Mutations in a nanobody modelled against a DUF6673 domain-containing protein

A phenylalanine, set among methionines, leucines and valines on a largely helical surface, was the most distinctive residue of the site examined here. The target was a DUF6673 domain-containing protein from Eubacteriales, possibly a single domain of it, and the binder was a nanobody (VHH). All structures and changes in binding described below were predicted by computation, and none was observed experimentally.

Target sequence: MSMLKICGQELELDLFDADTMEIYEKSLNKVVERSKESAKHTELSNAEGIRETCGIMKDFFDEVFGDGTAEKLFKGKNNLAICMDAFGIVSSEAGKMKGQVNAITNKYNLNRAQRRQEGKKNKHGKNGAVVTPTGNASGRDNS

Starting nanobody: EVQLVESGGGLVQAGGSLRLSCVASGIGADLDFVAWYRQPPGNERDWVATIFGDLIVYADSVKGRFTVSRDNAKNTLYLQMNSLEPEDTATYYCWDFIRNIWGQGTLVTVSS

Co-folded model of the target and the binder:
Amino acid sequence: MSMLKICGQELELDLFDADTMEIYEKSLNKVVERSKESAKHTELSNAEGIRETCGIMKDFFDEVFGDGTAEKLFKGKNNLAICMDAFGIVSSEAGKMKGQVNAITNKYNLNRAQRRQEGKKNKHGKNGAVVTPTGNASGRDNS
Amino acid sequence: EVQLVESGGGLVQAGGSLRLSCVASGIGADLDFVAWYRQPPGNERDWVATIFGDLIVYADSVKGRFTVSRDNAKNTLYLQMNSLEPEDTATYYCWDFIRNIWGQGTLVTVSS
């Protein structure tokens, strides 16, 4: 579980929980679909485009963190910079957690695949000068 | 398998200019939903600018000095940085926030 500080509020996000991960993935897919549709609205004024984009972000927050969340964060305003920064904070932290979840899942599957491949082969290997990476701080080792 | 690669960083004196590039490659790559972030040495990552479809929004600290442009034929996003200050020293990243893909970053150093 991760605690996010966004617009003066603390929000909990735990993508190790299956129900939370499902809601997050579905809500992110809606952001993708609605953003692509919004991009087709080339005749909207800048103000209407900002409102449409902020609405997509607000719905995302209410779906993932519960009804009323967007109102607490954004106080009814449609400020694109604030909404996008809030979304960026969630997306960055969620990306880290999804990477951790995928690593755990792949570890179990990879171990099975490795046992099959090692059963087929026998010899080799010479030196394994392996450099072990040292993870230092969260959020700085992007790939 | 979309990849983003930043380039154009380097050493520049205060008051100078640099143009950074972010090249998108891979199947389905586009630059419609991309942000520039920067990480000053020893500090947290700071938002610089966001491209969301036809909208481009800048952080207050860079408004009037930094300009984003896009060349869709080259799948390249540019960050033109003018009137650089030592406080602009950072590793600059582009980020596809729909696909959650970060570039590797390009270092900009502004000397006084």

Residues were numbered sequentially along each chain, without an antibody numbering scheme. The phenylalanine in question was target F87. The starting nanobody could not be placed on the target with confidence. Each round mutated the best design so far and was judged against it.

Round 1. F97->S, in CDR3, was predicted to render the binder less potent than the starting design. The mutation exchanged a large aromatic ring for a small polar side chain. Neither version had a reliable binding pose, so the decline could not be traced to any contact. The starting design was retained.

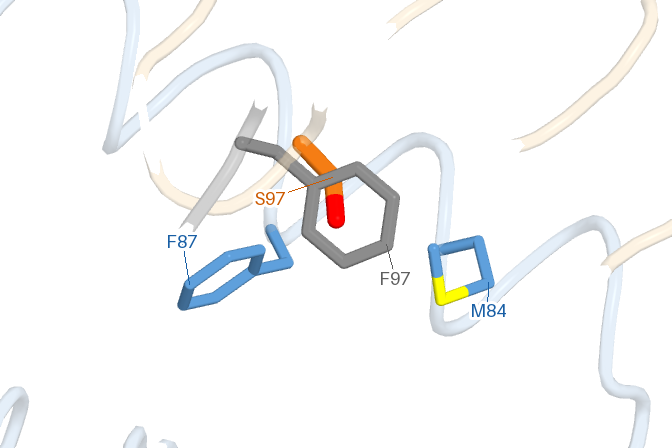
F97->S near target M84 and F87, with the old side chain in gray, the new one in orange and target residues in blue. Here and below, any dashes link polar atoms that lie close in one sampled model; the discussion ignores those that don't recur across predictions.

Round 2. The effect of D54->E + L55->W, both in CDR2, was a predicted improvement in target engagement. A well-defined pose appeared where there had been none. Binder W55 lay against target G49, I50, T53 and L80 and formed a hydrogen bond with T53, while binder E54 rested on target A39. Tryptophan plausibly suited this patch because its broad ring can cover nonpolar surface while its ring NH donates a hydrogen bond. The round did not separate the contributions of the mutations, and both were carried forward.

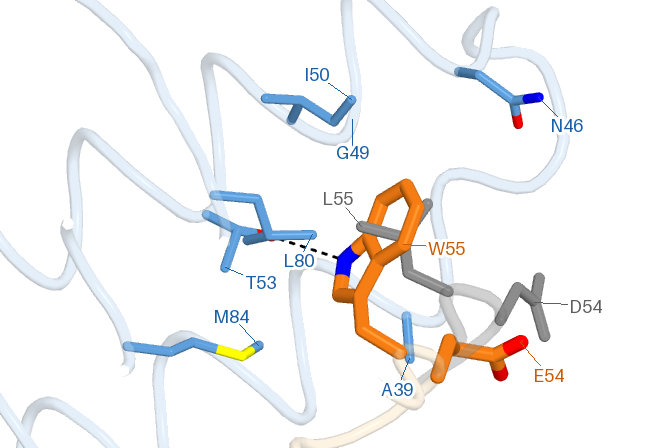
D54->E + L55->W, with target A39, G49, I50, T53, L80 and M84.

Round 3. With F52->A + I98->L, in CDR2 and CDR3 respectively, the target was expected to be held far more weakly than by the best design so far. Binder F52 had sat against target V31, T53, M57, M84 and F87, and binder I98 against target L28, V32 and F87. The variant no longer had a dependable pose. Alanine removed the ring from a hydrophobic cluster and leucine moved the branch point of the side chain, so either or both could have been responsible. Neither was kept.

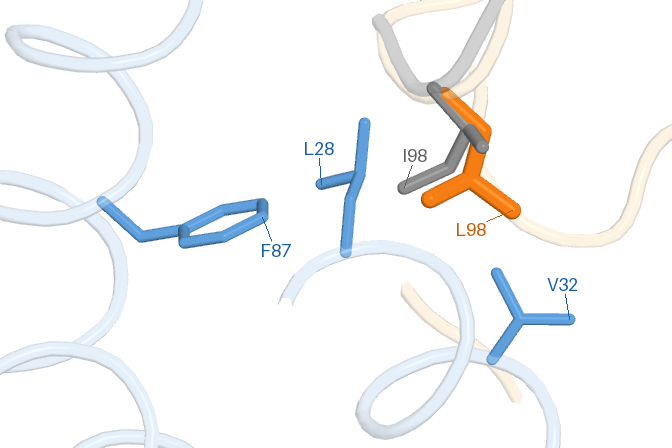
I98->L beside target L28, V32 and F87, with the variant superimposed on the earlier design's pose.

Round 4. F52->Q + I98->L was predicted to leave the binder much less potent than the best design so far. The same hydrophobic contacts were at stake, and again no pose could be assigned with confidence. Glutamine restored some of the bulk that alanine lacked, but its polar amide was probably a poor partner for the target's valine, methionine and phenylalanine side chains. Because I98->L was present again, the loss could not be assigned to binder position 52 alone. The round 2 design remained the best so far.

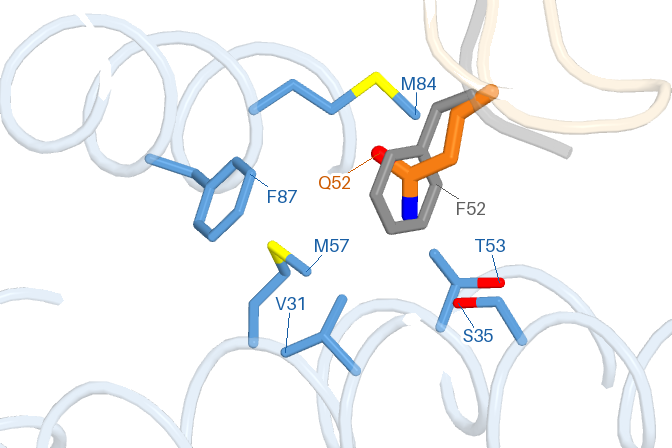
F52->Q among target V31, S35, T53, M57, M84 and F87, with the variant superimposed on the earlier design's pose.

Round 5. Modelled engagement of the target improved with G53->L, in CDR2. The glycine had made no consistent contact, whereas the leucine packed against target S35 and K36. The pose shifted, and binder F52 gained a contact with target S35 as binder F33 lost one. The leucine likely helped by covering unused helix surface, since the long aliphatic stem of a lysine can serve as a nonpolar partner. The mutation was carried forward.

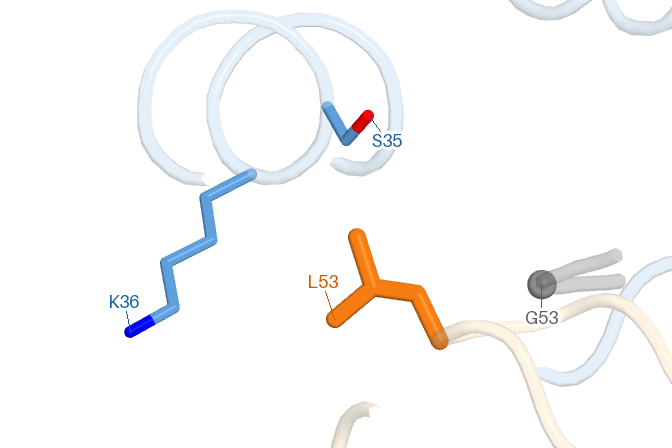
G53->L, with target S35 and K36.

Round 6. Had D32->Y been adopted in CDR1, the predicted hold on the target would have been far weaker. The aspartate had only grazed target K36, and the tyrosine found no stable contact in a shifted pose. So slight a contact did not account for so large a loss. The negative charge may have been favorable near the lysine, or the small side chain may have supported the shape of the loop. Binder D32 was retained.

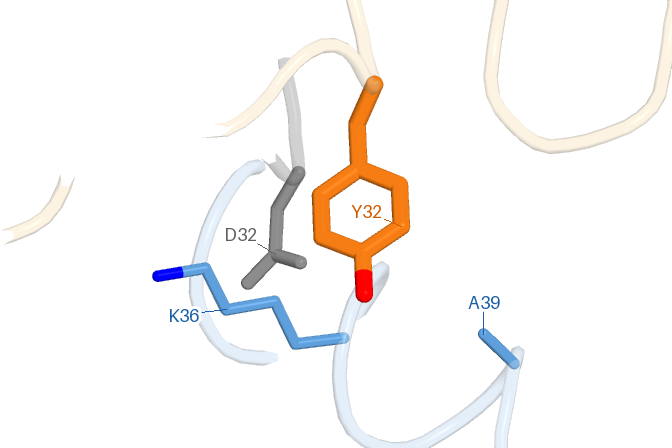
D32->Y, with target K36 and A39.

Round 7. N100->P, in CDR3, was predicted to make the binder less potent than the best design so far. The asparagine had packed against target G95 and hydrogen-bonded to its backbone, while the proline merely brushed target G95 and K98. The pose moved, and binder I98 lost contact with target F87. Proline has no polar side-chain group and restricts the backbone, which could explain both the missing bond and the disturbance nearby. The mutation was discarded.

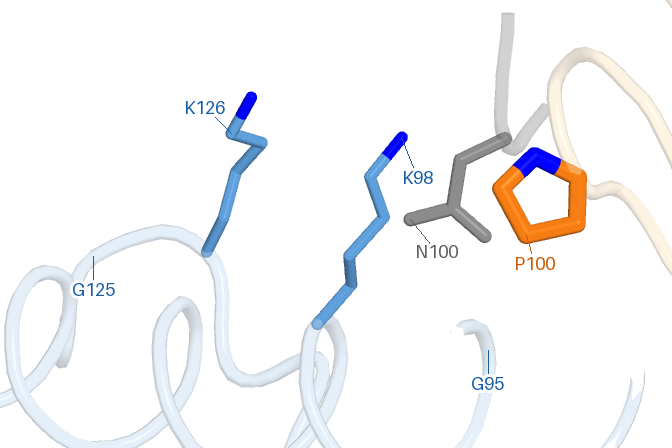
N100->P, with target G95, K98, G125 and K126.

Round 8. The effect of W55->S, in CDR2, was a large predicted reduction in target engagement. The tryptophan had spanned target G49, I50, T53, L80 and M84 and hydrogen-bonded to T53. With serine, the binder could no longer be placed reliably. Serine can also form hydrogen bonds but covers little surface, so the size and reach of the ring appeared to matter. This supported a major role for binder W55, although it left the contribution of binder E54 unresolved. The tryptophan stayed.

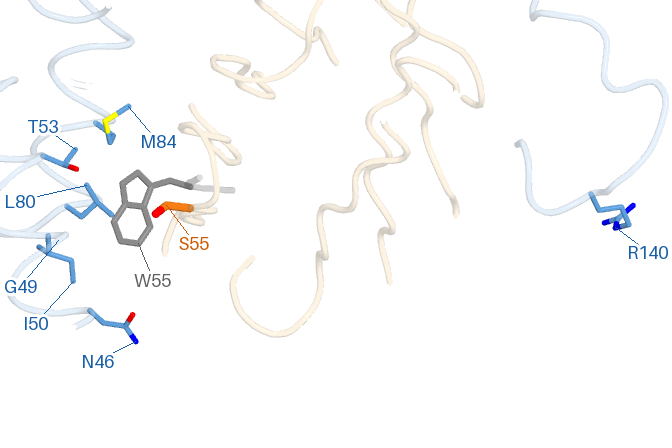
W55->S, with target G49, I50, T53, L80 and M84.

Round 9. With W95->L, at the base of CDR3, the target was expected to be held more tightly. The tryptophan had packed against target S91 and S92, whereas the leucine only skimmed target G88 and S91. The pose shifted, however, and new contacts formed elsewhere: binder W47, in the framework, and binder V57 met target A81, and binder T50 met target M84. The bulky ring may have propped the nanobody away from this helix, so that a smaller residue let the neighboring surface settle. The mutation was carried forward.

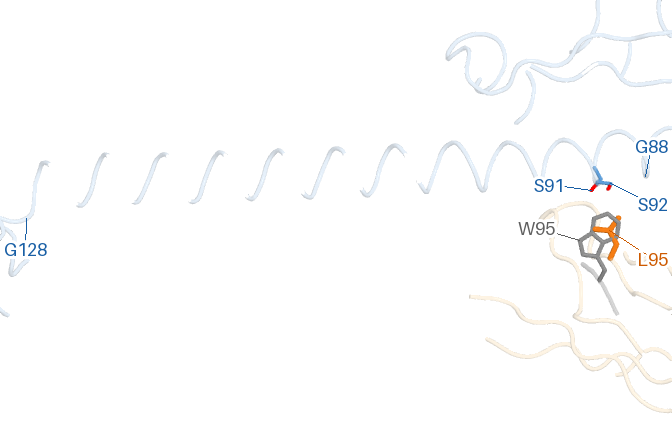
W95->L, with target G88, S91 and S92.

Round 10. D96->G, in CDR3, was predicted to lower the binder's potency relative to the best design so far. Both residues made only marginal contact with target S91. In the shifted pose, binder F97 gained a contact with target G88, but binder I98 lost its contact with target F87. The effect was therefore probably indirect, with glycine loosening a loop that had to present its hydrophobic residues accurately. Binder D96 was retained.

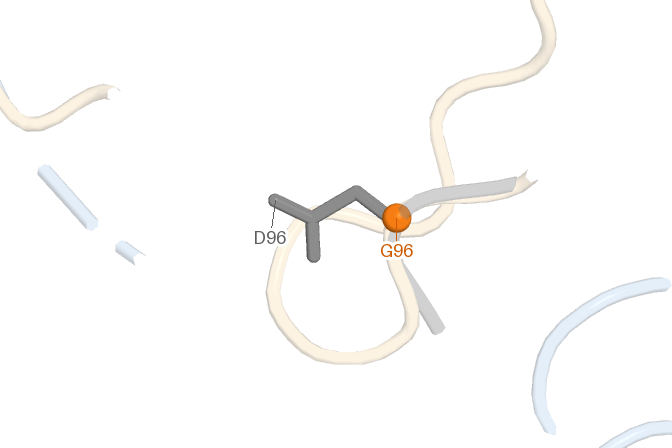
D96->G, with the previous binder superimposed on the new pose and no target residue near enough to be drawn.

Round 11. Computed target engagement fell sharply with I98->L alone. The isoleucine in CDR3 had touched target L28, V32 and F87; after a shift in pose, the leucine kept L28 and V32 but no longer reached F87. The two side chains are isomers of similar hydrophobicity, so the branching of isoleucine close to the backbone seemed to provide the better fit. This mutation might thus have caused much of the loss in rounds 3 and 4, although those began from an earlier design. It was not kept.

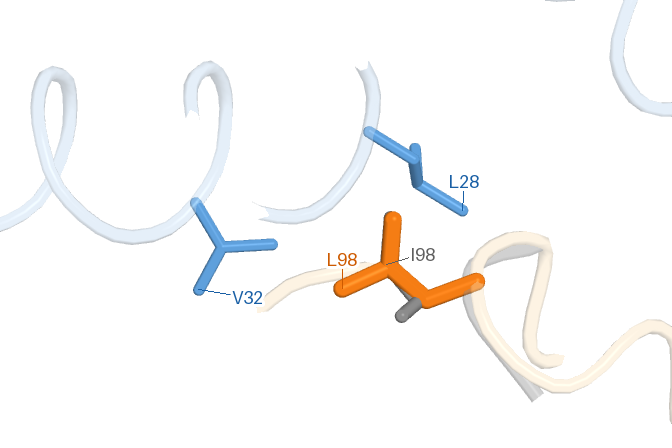
I98->L beside target L28 and V32, with the previous binder superimposed on the new pose.

Round 12. Once F97->M was introduced in CDR3, the predicted hold on the target became tighter. The methionine preserved the packing against target F87 and the hydrogen bond from the binder backbone to target S91, and it also packed against S91. The pose shifted, with binder F52 gaining contact with target F87. A flexible nonpolar chain may have fitted this space better than a rigid ring. Together with the decline seen for serine in round 1, this suggested a need for hydrophobic length more than aromaticity. The mutation was carried forward.

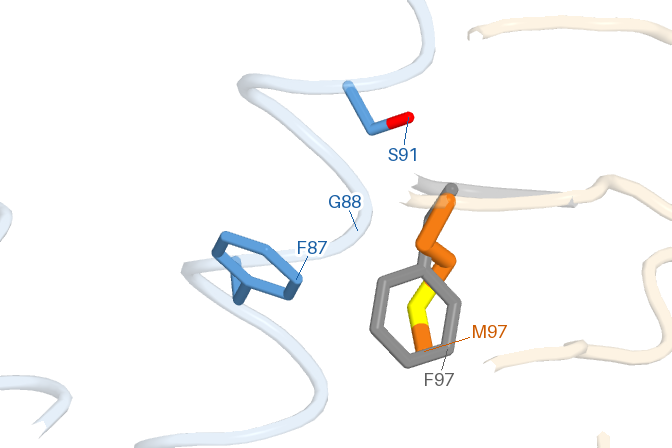
F97->M beside target F87, G88 and S91, with the previous binder superimposed on the new pose.

Round 13. D32->I, in CDR1, was predicted to render the binder far less potent than the best design so far. The aspartate had by then come to rest against A137, in a target loop. The isoleucine instead packed against target V32 and K36, and the nanobody took up a different pose. The new nonpolar contacts evidently did not compensate. Since both tyrosine and isoleucine fared badly, the small size or the charge of aspartate probably mattered, though the contacts did not show which. Binder D32 was again retained.

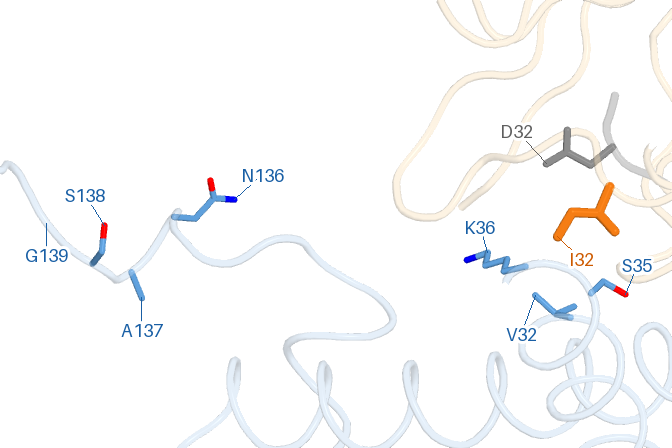
D32->I, with target V32, S35, K36 and A137.

Round 14. The effect of I101->V, in CDR3, was predicted target engagement comparable to that of the best design so far. Neither side chain made lasting contact with the target, so removing a methylene group presumably cost little. Neighboring binder N100 gained packing against target K98 without an evident benefit. The mutation was not carried forward.

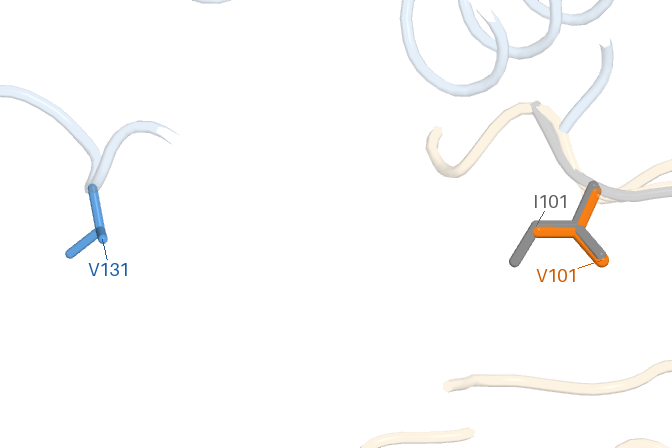
I101->V, with target V131.

Round 15. Had F52->R + L53->F been adopted in CDR2, the modelled hold on the target would have been much weaker. Binder F52 had contacted target V31, S35, T53, M57, M84 and F87. The arginine hydrogen-bonded to S35 but packed only against T53 and M84, and the phenylalanine at binder position 53 kept target S35 while losing K36. As the pose shifted, binder F33, E54 and W55 lost their packing against target V32, A39 and T53, respectively. Placing a charge in the hydrophobic cluster was a plausible cause, but the mutations were not tested separately. Both were discarded.

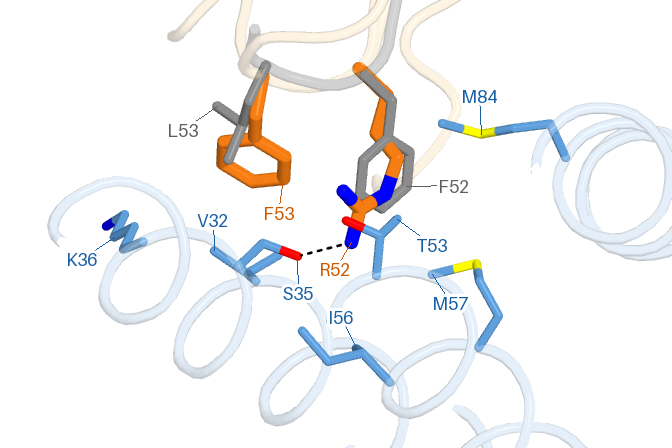
F52->R + L53->F, with target V32, S35, K36, T53, M57 and M84.

The best design overall was that of round 12, carrying G53->L + D54->E + L55->W + W95->L + F97->M. It was predicted to bind far better than the starting nanobody, and its interface was modelled with confidence.

Final nanobody: EVQLVESGGGLVQAGGSLRLSCVASGIGADLDFVAWYRQPPGNERDWVATIFLEWIVYADSVKGRFTVSRDNAKNTLYLQMNSLEPEDTATYYCLDMIRNIWGQGTLVTVSS

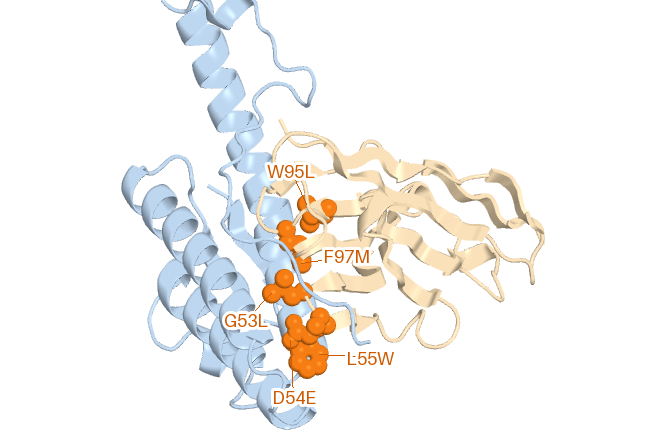
The whole final complex, with the target in pale blue, the binder in pale orange and the side chains that differ from the start as orange spheres.

Taken together, the predictions favored a hydrophobic interface carried by CDR2 and CDR3. In CDR2, they favored a large ring able to hydrogen-bond at binder position 55, where tryptophan covered target G49, I50, T53 and L80, and an aliphatic side chain at position 53 against target S35 and K36. Phenylalanine at binder position 52 occupied the cluster around target V31, M57, M84 and F87, and every variant replacing it fared much worse, although each also carried another mutation. In CDR3, they favored flexible methionine at binder position 97 and isoleucine specifically at 98, both against target F87, and leucine over tryptophan at 95. Polar asparagine suited binder position 100, which in the final model hydrogen-bonded to target Y24, S91 and K98. The predictions argued against serine at binder position 55 or 97, leucine at 98, glycine at 96, proline at 100, and larger uncharged replacements for the aspartate at 32.